A lone tryptophan sat near one end of the binding site, on a helix otherwise rich in charged side chains. It belonged to a STAS domain-containing protein from Geodermatophilus, the target of the nanobody followed here. All structures and binding effects were computed, and none was tested at the bench.

Target sequence: MLHTHDRALVATLDRSAGTIRVSGHLTSLGADLVRGTADQLRSDGHLRVTLDVRGVRAADDEGWAVLRELHRDFRRDGGELLIRG

Starting nanobody: QVQLVESGGGLAKPGGSLRLSCVATGTNFRIAILGWYRQAPGKDRELVAEIYASGRTNYADSVKGRFTISRDDAKNAVYLQMSDLKSEDTAVYYCNIDGIGRRGGSVYFYDYWGQGTRVTVSS

Co-folded model of the target and the binder:
């Protein structure tokens, strides 16, 4: 049996620009991957990070909740997560 | 339409306790960041506590160890348990819902505020 529902979020990181481009399925697991990547960029000194979600084909509520939390975390820390949709 | 109804405010003595409640209708509580803010006379509104959908919390330094925020997504409710109250906690307390959504393929943010509930701590 093929696992046709085991789709993952694919993330491409442009470290010099501070940009994360994502495609695929935005579930809580996929959004946690984005959180880790964005946190690493912030730890590396990127106060402003662009998250491009235009390639997201499907999302659930928990995936969106994680992105909202991440956006708030950046703002609380004096930075910004710019979400391109 | 979204409605937020705060309750549980009132008069307390220093060292006392109060529990604030906020119940929402007309919105998806489960994906939102829920918060309590307060505004004392002559001061700007400030964050007191917030709780994420994941259950993670953040607190203002002035209330850490004394206040606890919690959420009940099944009841669309957020609570603030206030203990060891001090006169500087006197303020109007506001409930806040801050969320993210997608409409027509585009991402948007939204937030809603309650009308406030007054807490007075008198020595």
């Amino acid at each position: 049996m093929l696992h046709t529902h085991d789709r993952a979020l694919v993330a491409t990181l442009d470290r010099s620009a501070g940009t994360i481009r994502v495609s695929g399925h935005l579930t809580s697991l996929g959004a946690d991957l984005v959180r880790g990547t964005a946190d690493q960029l912030r730890s590396d000194g990127h106060l402003r990070v662009t998250l491009d979600v235009r390639g997201v084909r499907a999302a659930d509520d928990e995936g969106w909740a994680v992105l909202r939390e991440l956006h708030r975390d950046f703002r609380r820390d004096g930075g910004e997560l710019l979400i391109r949709g | 339409q979204v409605q937020l109804v705060e309750s549980g405010g009132g008069l307390a003595k220093p060292g006392g306790s109060l529990r604030l409640s906020c119940v929402a209708t007309g919105t998806n509580f489960r994906i939102a960041i829920l918060g309590w803010y307060r505004q004392a006379p002559g001061k700007d509104r400030e964050l007191v506590a917030e709780i994420y959908a994941s259950g993670r919390t953040n607190y203002a330094d002035s209330v850490k160890g004394r206040f606890t925020i919690s959420r009940d997504d099944a009841k669309n409710a957020v609570y603030l348990q206030m203990s060891d109250l001090k006169s500087e906690d006197t303020a109007v307390y506001y409930c806040n819902i801050d969320g993210i959504g997608r409409r027509g393929g585009s991402v948007y943010f939204y937030d809603y505020w309650g009308q406030g509930t007054r807490v007075t701590v008198s020595s």

The nanobody's CDR3 covered that tryptophan, W64, and nearby R68 of the target. CDR1 lay along the same helix, while CDR2 met target E69, R72, D73 and R76. Every replacement below was made in the nanobody, and each variant was built on the running best and compared with it.

## Variant 1: R56Y/S106A

R56 formed a salt bridge with target D73 but also lay near the positive target R35, while S106 grazed target G85. The pair was predicted to be neutral and was not kept. Y56 made no lasting contact, and A106 still grazed G85. Losing an attraction and a repulsion together may have evened out.

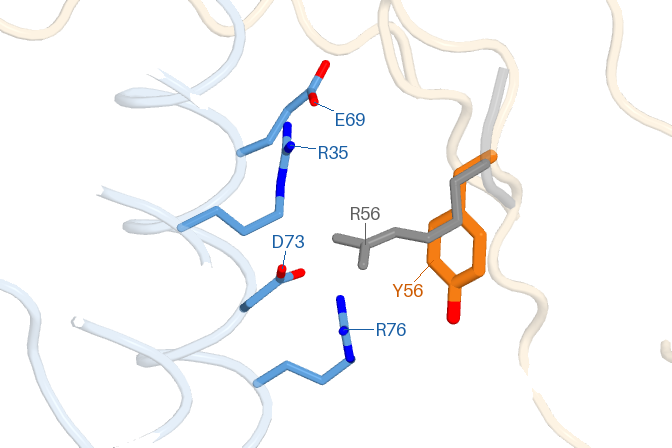
R56Y beside target R35, E69, D73 and R76, with the old side chain gray, the new one orange and target residues blue. These views use one predicted model apiece and draw its polar contacts as dashes; only those that persist from model to model count as bonds in the text.

## Variant 2: I33F/Y52R/F109H

I33 rested against target R68 and R72, Y52 against target E69 and R72, and F109 against target R68, H71 and I83. Y52 also hydrogen-bonded to target D73 and R76. Predicted affinity was far lower. No reliable complex emerged, leaving the responsible replacement unknown.

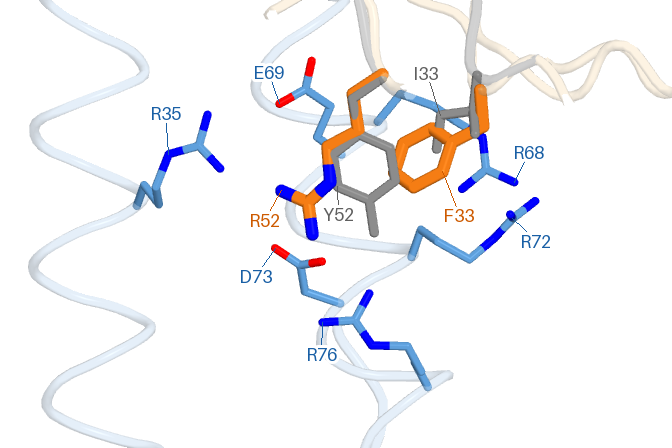
Y52R and I33F overlaid on the earlier pose, near target R68, E69, R72, D73 and R76.

## Variant 3: I31S

In CDR1, I31 touched target D61 and A65. Serine was predicted to be beneficial, and this variant became the running best. S31 kept those neighbors and added target W64, while binder R30 reached D61. The smaller side chain may have let the loop settle closer, outweighing contacts lost with target R76 and I83.

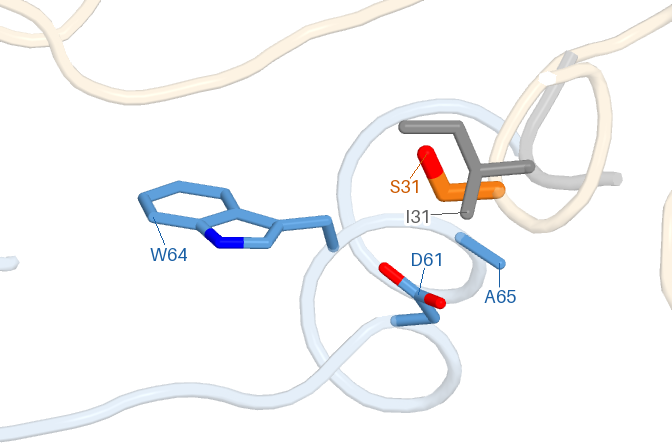
I31S beside target D61, W64 and A65.

## Variant 4: Y52Q/G99F

Y52 now leaned on target E69 and R72, and G99 in CDR3 brushed target R68. The variant had lower predicted affinity. Q52 held E69 but lost R72, and F99 added little contact. Removing the ring from beside the arginine was a plausible cost.

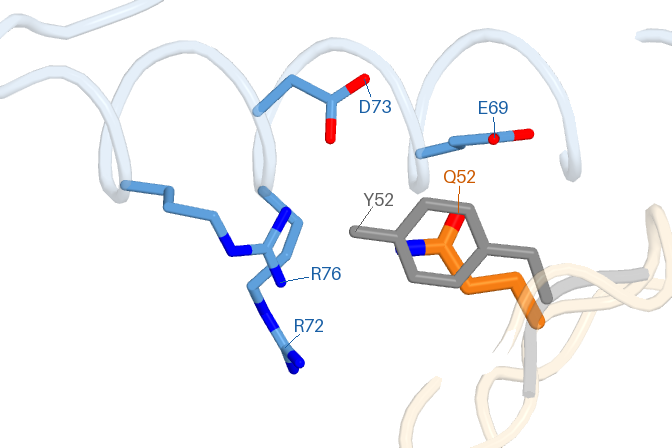
Y52Q with target E69, R72, D73 and R76.

## Variant 5: S54T/G99L/R102K

S54 and G99 skimmed target E69 and R68, respectively. R102 lay against target W64 and hydrogen-bonded to the backbone of target V53 and V56. Together, the replacements were predicted to be deleterious. The new residues preserved those contacts, but binder S31 and V107 both left W64, suggesting a looser fit around the tryptophan.

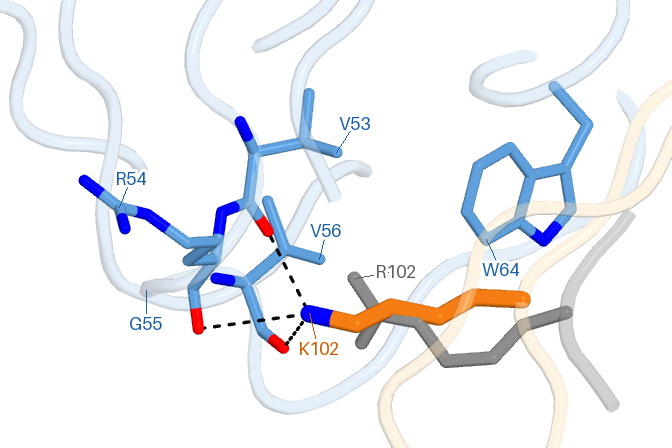
R102K near target V53, V56 and W64.

## Variant 6: Y52N

A short amide replaced the CDR2 ring lying against target E69 and R72. Predicted affinity was lower. N52 hydrogen-bonded to E69 but lost R72, and salt bridges from binder E50 to target R76 and binder R56 to target D73 disappeared. The tyrosine probably helped position its neighbors.

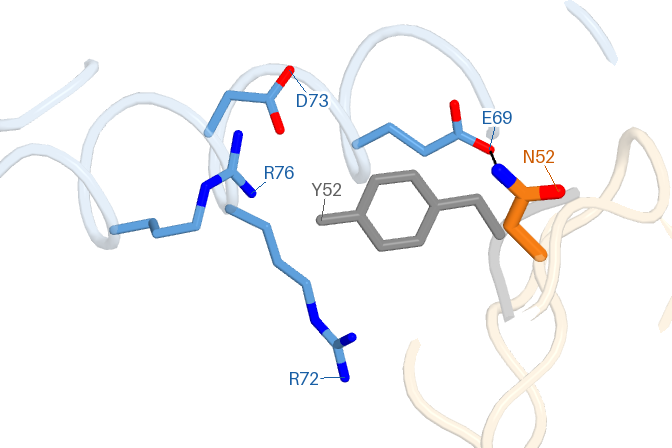
Y52N facing target E69, R72, D73 and R76.

## Variant 7: G101W

G101 in CDR3 made only glancing contact with target W64. Tryptophan here was predicted to be deleterious. Despite its size, it engaged W64 no further, and binder S31 lost touch with that residue, although other contacts appeared at target E69 and I83. The loop may have depended on glycine's flexibility.

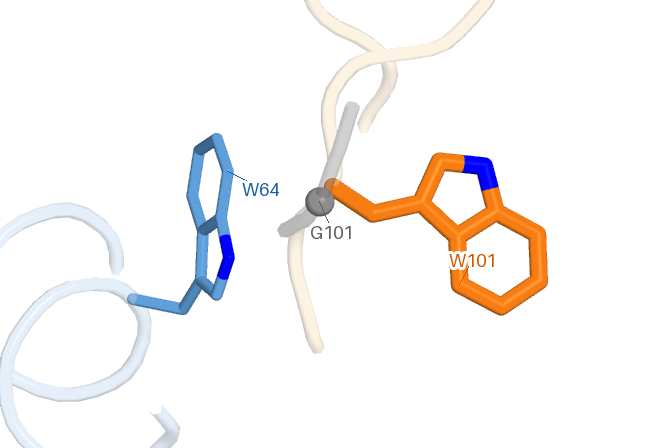
G101W next to target W64.

## Variant 8: Y52H

Histidine offered a smaller aromatic ring where Y52 met target E69 and R72. Predicted affinity came out lower. H52 retained both neighbors, so its own contacts did not explain the result. Binder R56 now reached E69 but also approached target R76, a possible source of repulsion.

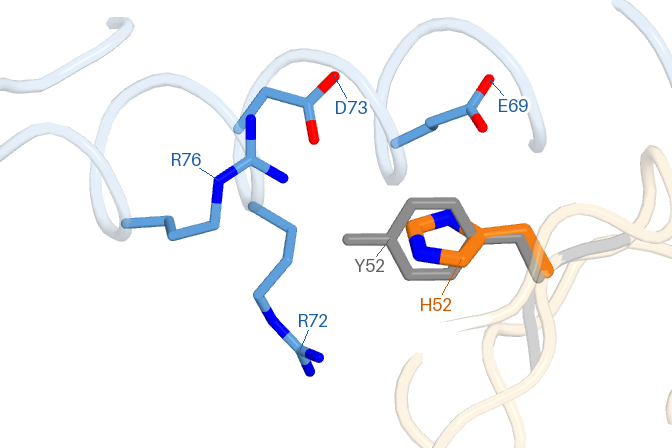
Y52H among target E69, R72, D73 and R76.

## Variant 9: Y52R/D98W/R102N

D98 formed salt bridges with target R68 and R72. Y52 touched target E69 and R72, while R102 engaged target V53, V56 and W64. The combination was predicted to be strongly deleterious and gave no dependable binding geometry. Removing an acid and adding a positive charge near the target's arginines probably contributed.

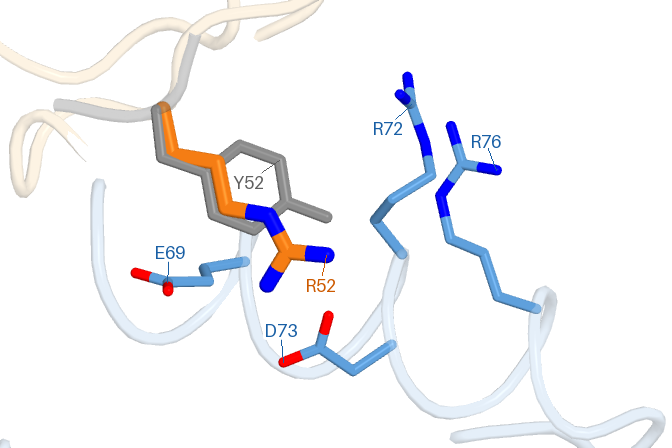
Y52R superimposed on the earlier pose, with target E69, R72, D73 and R76.

## Variant 10: E50L/D98A

Both acids paired with target arginines, E50 with R72 and R76, and D98 with R68 and R72. Without them, predicted affinity was far lower, and the nanobody could not be placed with confidence. Nonpolar side chains presumably left that positive patch uncompensated, though the share of each replacement was unresolved.

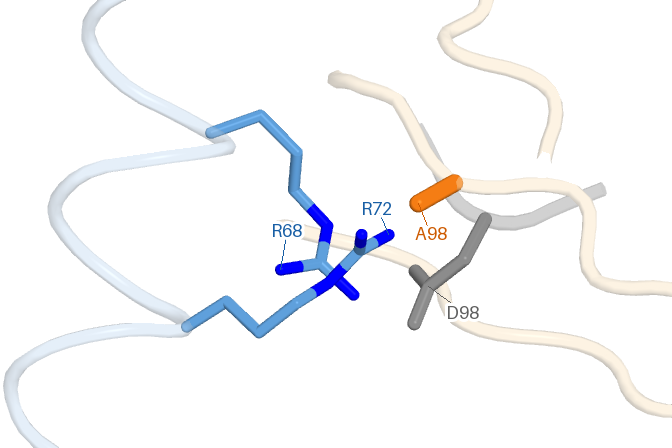
D98A opposite target R68 and R72.

## Variant 11: S106I

S106 sat at the interface's edge, just brushing target G85. Isoleucine was predicted to be deleterious. It found no stable partner, while binder Y52 traded its contact with target R72 for a hydrogen bond to target R76, and binder R56 neared that same arginine. These distant changes hinted at a shifted fit.

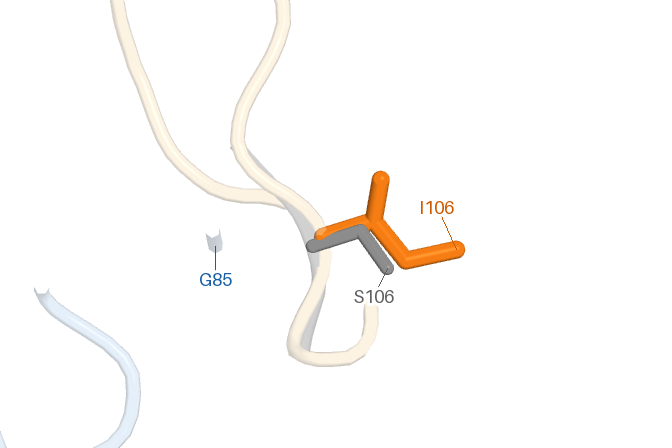
S106I near target G85.

## Variant 12: I100Q

I100 in CDR3 nestled against target W64 and R68. This single replacement left predicted affinity far lower, with no trustworthy model of the complex. A polar amide was probably a poor match for the indole ring and the hydrocarbon stem of the arginine.

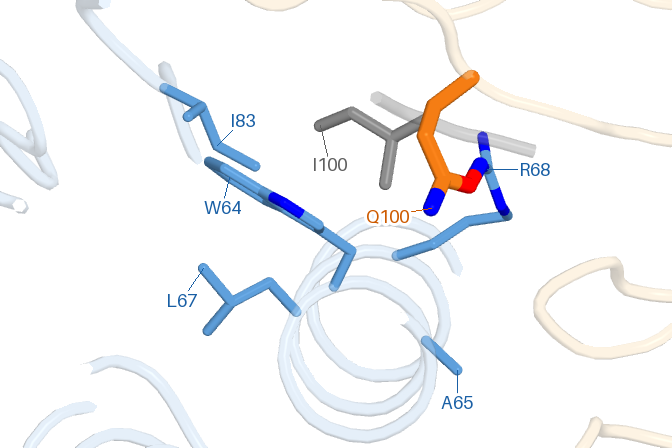
I100Q amid target W64, A65, L67, R68 and I83.

## Variant 13: S31N/Y52R/R56A

S31 touched target D61, W64 and A65, Y52 met target E69 and R72, and R56 formed salt bridges with target E69 and D73. The set lowered predicted affinity. N31 kept serine's neighbors, A56 lost contact, and R52 paired with D73 while leaving R72. The relocated salt bridge apparently did not repay the losses.

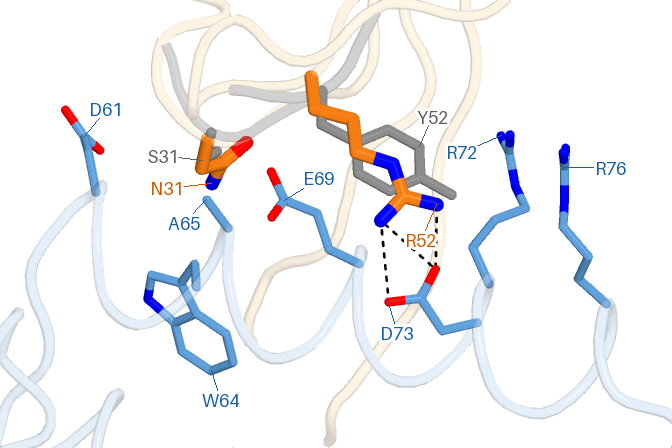
S31N and Y52R with target D61, W64, A65, E69, R72 and D73.

## Variant 14: I33M/S54A

I33 in CDR1 lay against target R68 and R72, whereas S54 only skimmed target E69. The pair was predicted to be highly deleterious, and no credible complex was obtained. Loss of isoleucine's branched shape beside the arginines was a reasonable suspect, but S54A could not be excluded.

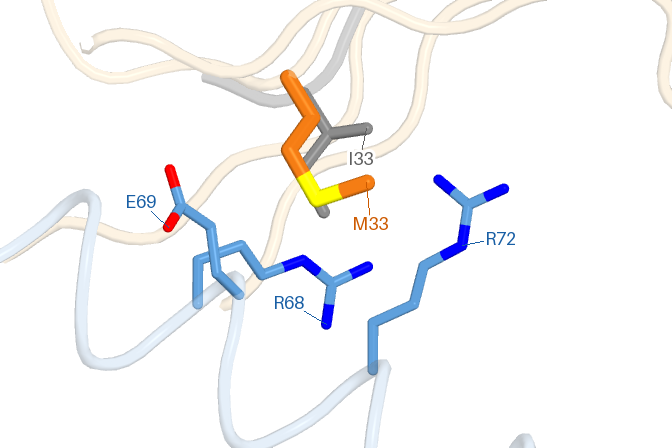
I33M beside target R68, E69 and R72.

## Variant 15: S31F/G55R/N58Y

S31 contacted target D61, W64 and A65. In CDR2, G55 had no regular partner and N58 scarcely reached target R76. Predicted affinity was higher, making this the running best. F31 exchanged W64 for target E62, R55 stayed free, and Y58 settled against R76. Binder I33, Y52 and A53 also gained contacts along the helix. An aromatic ring against arginine may have helped, although no replacement was isolated.

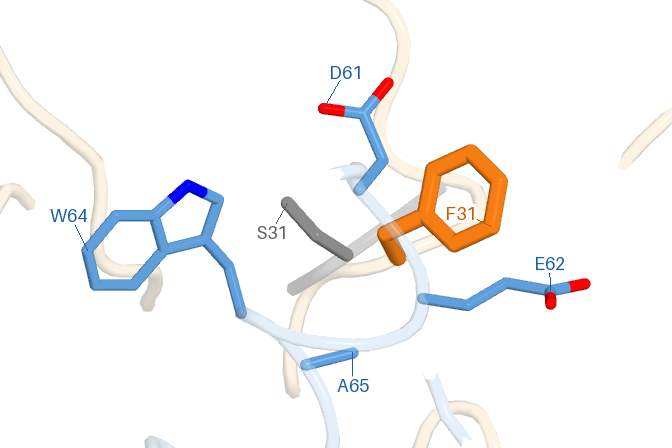
S31F with target D61, E62, W64 and A65.

## Variant 16: F31S/Y108E

F31 touched target D61, E62 and A65, while Y108 in CDR3 made no sustained contact. Predicted affinity was far higher, and both replacements were carried forward. S31 regained target W64 in place of E62, and E108 remained without a partner. Serine may have fitted better, or glutamate may have acted through longer-range charge effects, but the contacts did not explain so large a gain.

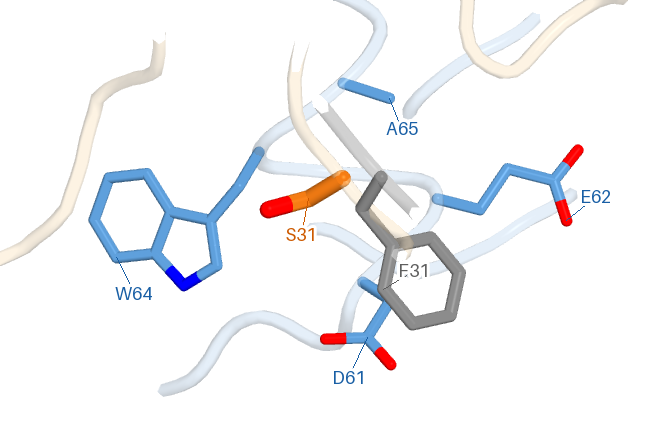
F31S with target D61, E62, W64 and A65.

## Variant 17: E50Y/Y52D

E50 paired with target R72 and R76. Y52 lay against target E69, R72 and D73, with hydrogen bonds to D73 and R76. The replacements were predicted to be deleterious. Y50 touched R72 without the salt bridges, and binder Y58 lost R76. D52 sat beside the likewise negative E69, so the acid had probably moved to a less suitable spot.

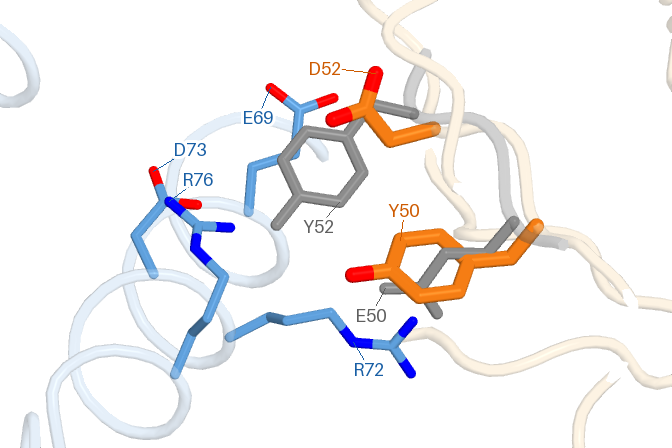
Y52D and E50Y near target E69, R72, D73 and R76.

## The resulting design

Variant 16 was the overall best, with far higher predicted affinity than the starting nanobody, from which it differed by I31S/G55R/N58Y/Y108E.

Final sequence: QVQLVESGGGLAKPGGSLRLSCVATGTNFRSAILGWYRQAPGKDRELVAEIYASRRTYYADSVKGRFTISRDDAKNAVYLQMSDLKSEDTAVYYCNIDGIGRRGGSVEFYDYWGQGTRVTVSS

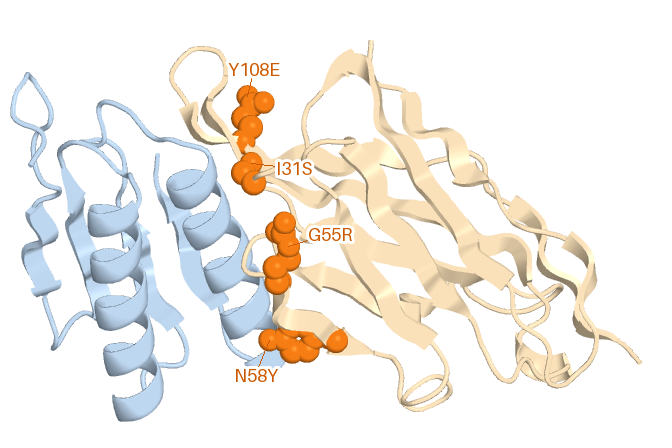
The whole final complex, with the target pale blue, the nanobody pale orange and side chains that differ from the start as orange spheres.

The predictions favored a binder that met target R68, R72 and R76 with both charge and shape: acids at binder positions 50 and 98, isoleucine at 33, and tyrosine at 52 and possibly 58. Around target W64, they favored a hydrophobic isoleucine at binder position 100 and glycine at 101, with binder R102 reaching the target backbone. At binder position 31, small serine was preferred to isoleucine.

The changes to avoid, by these predictions, were removing the paired acids, making position 100 polar, and replacing Y52, which lowered predicted affinity in every variant that did so. Large side chains at binder positions 101 and 106 were also disfavored, adding bulk without gaining contacts of their own.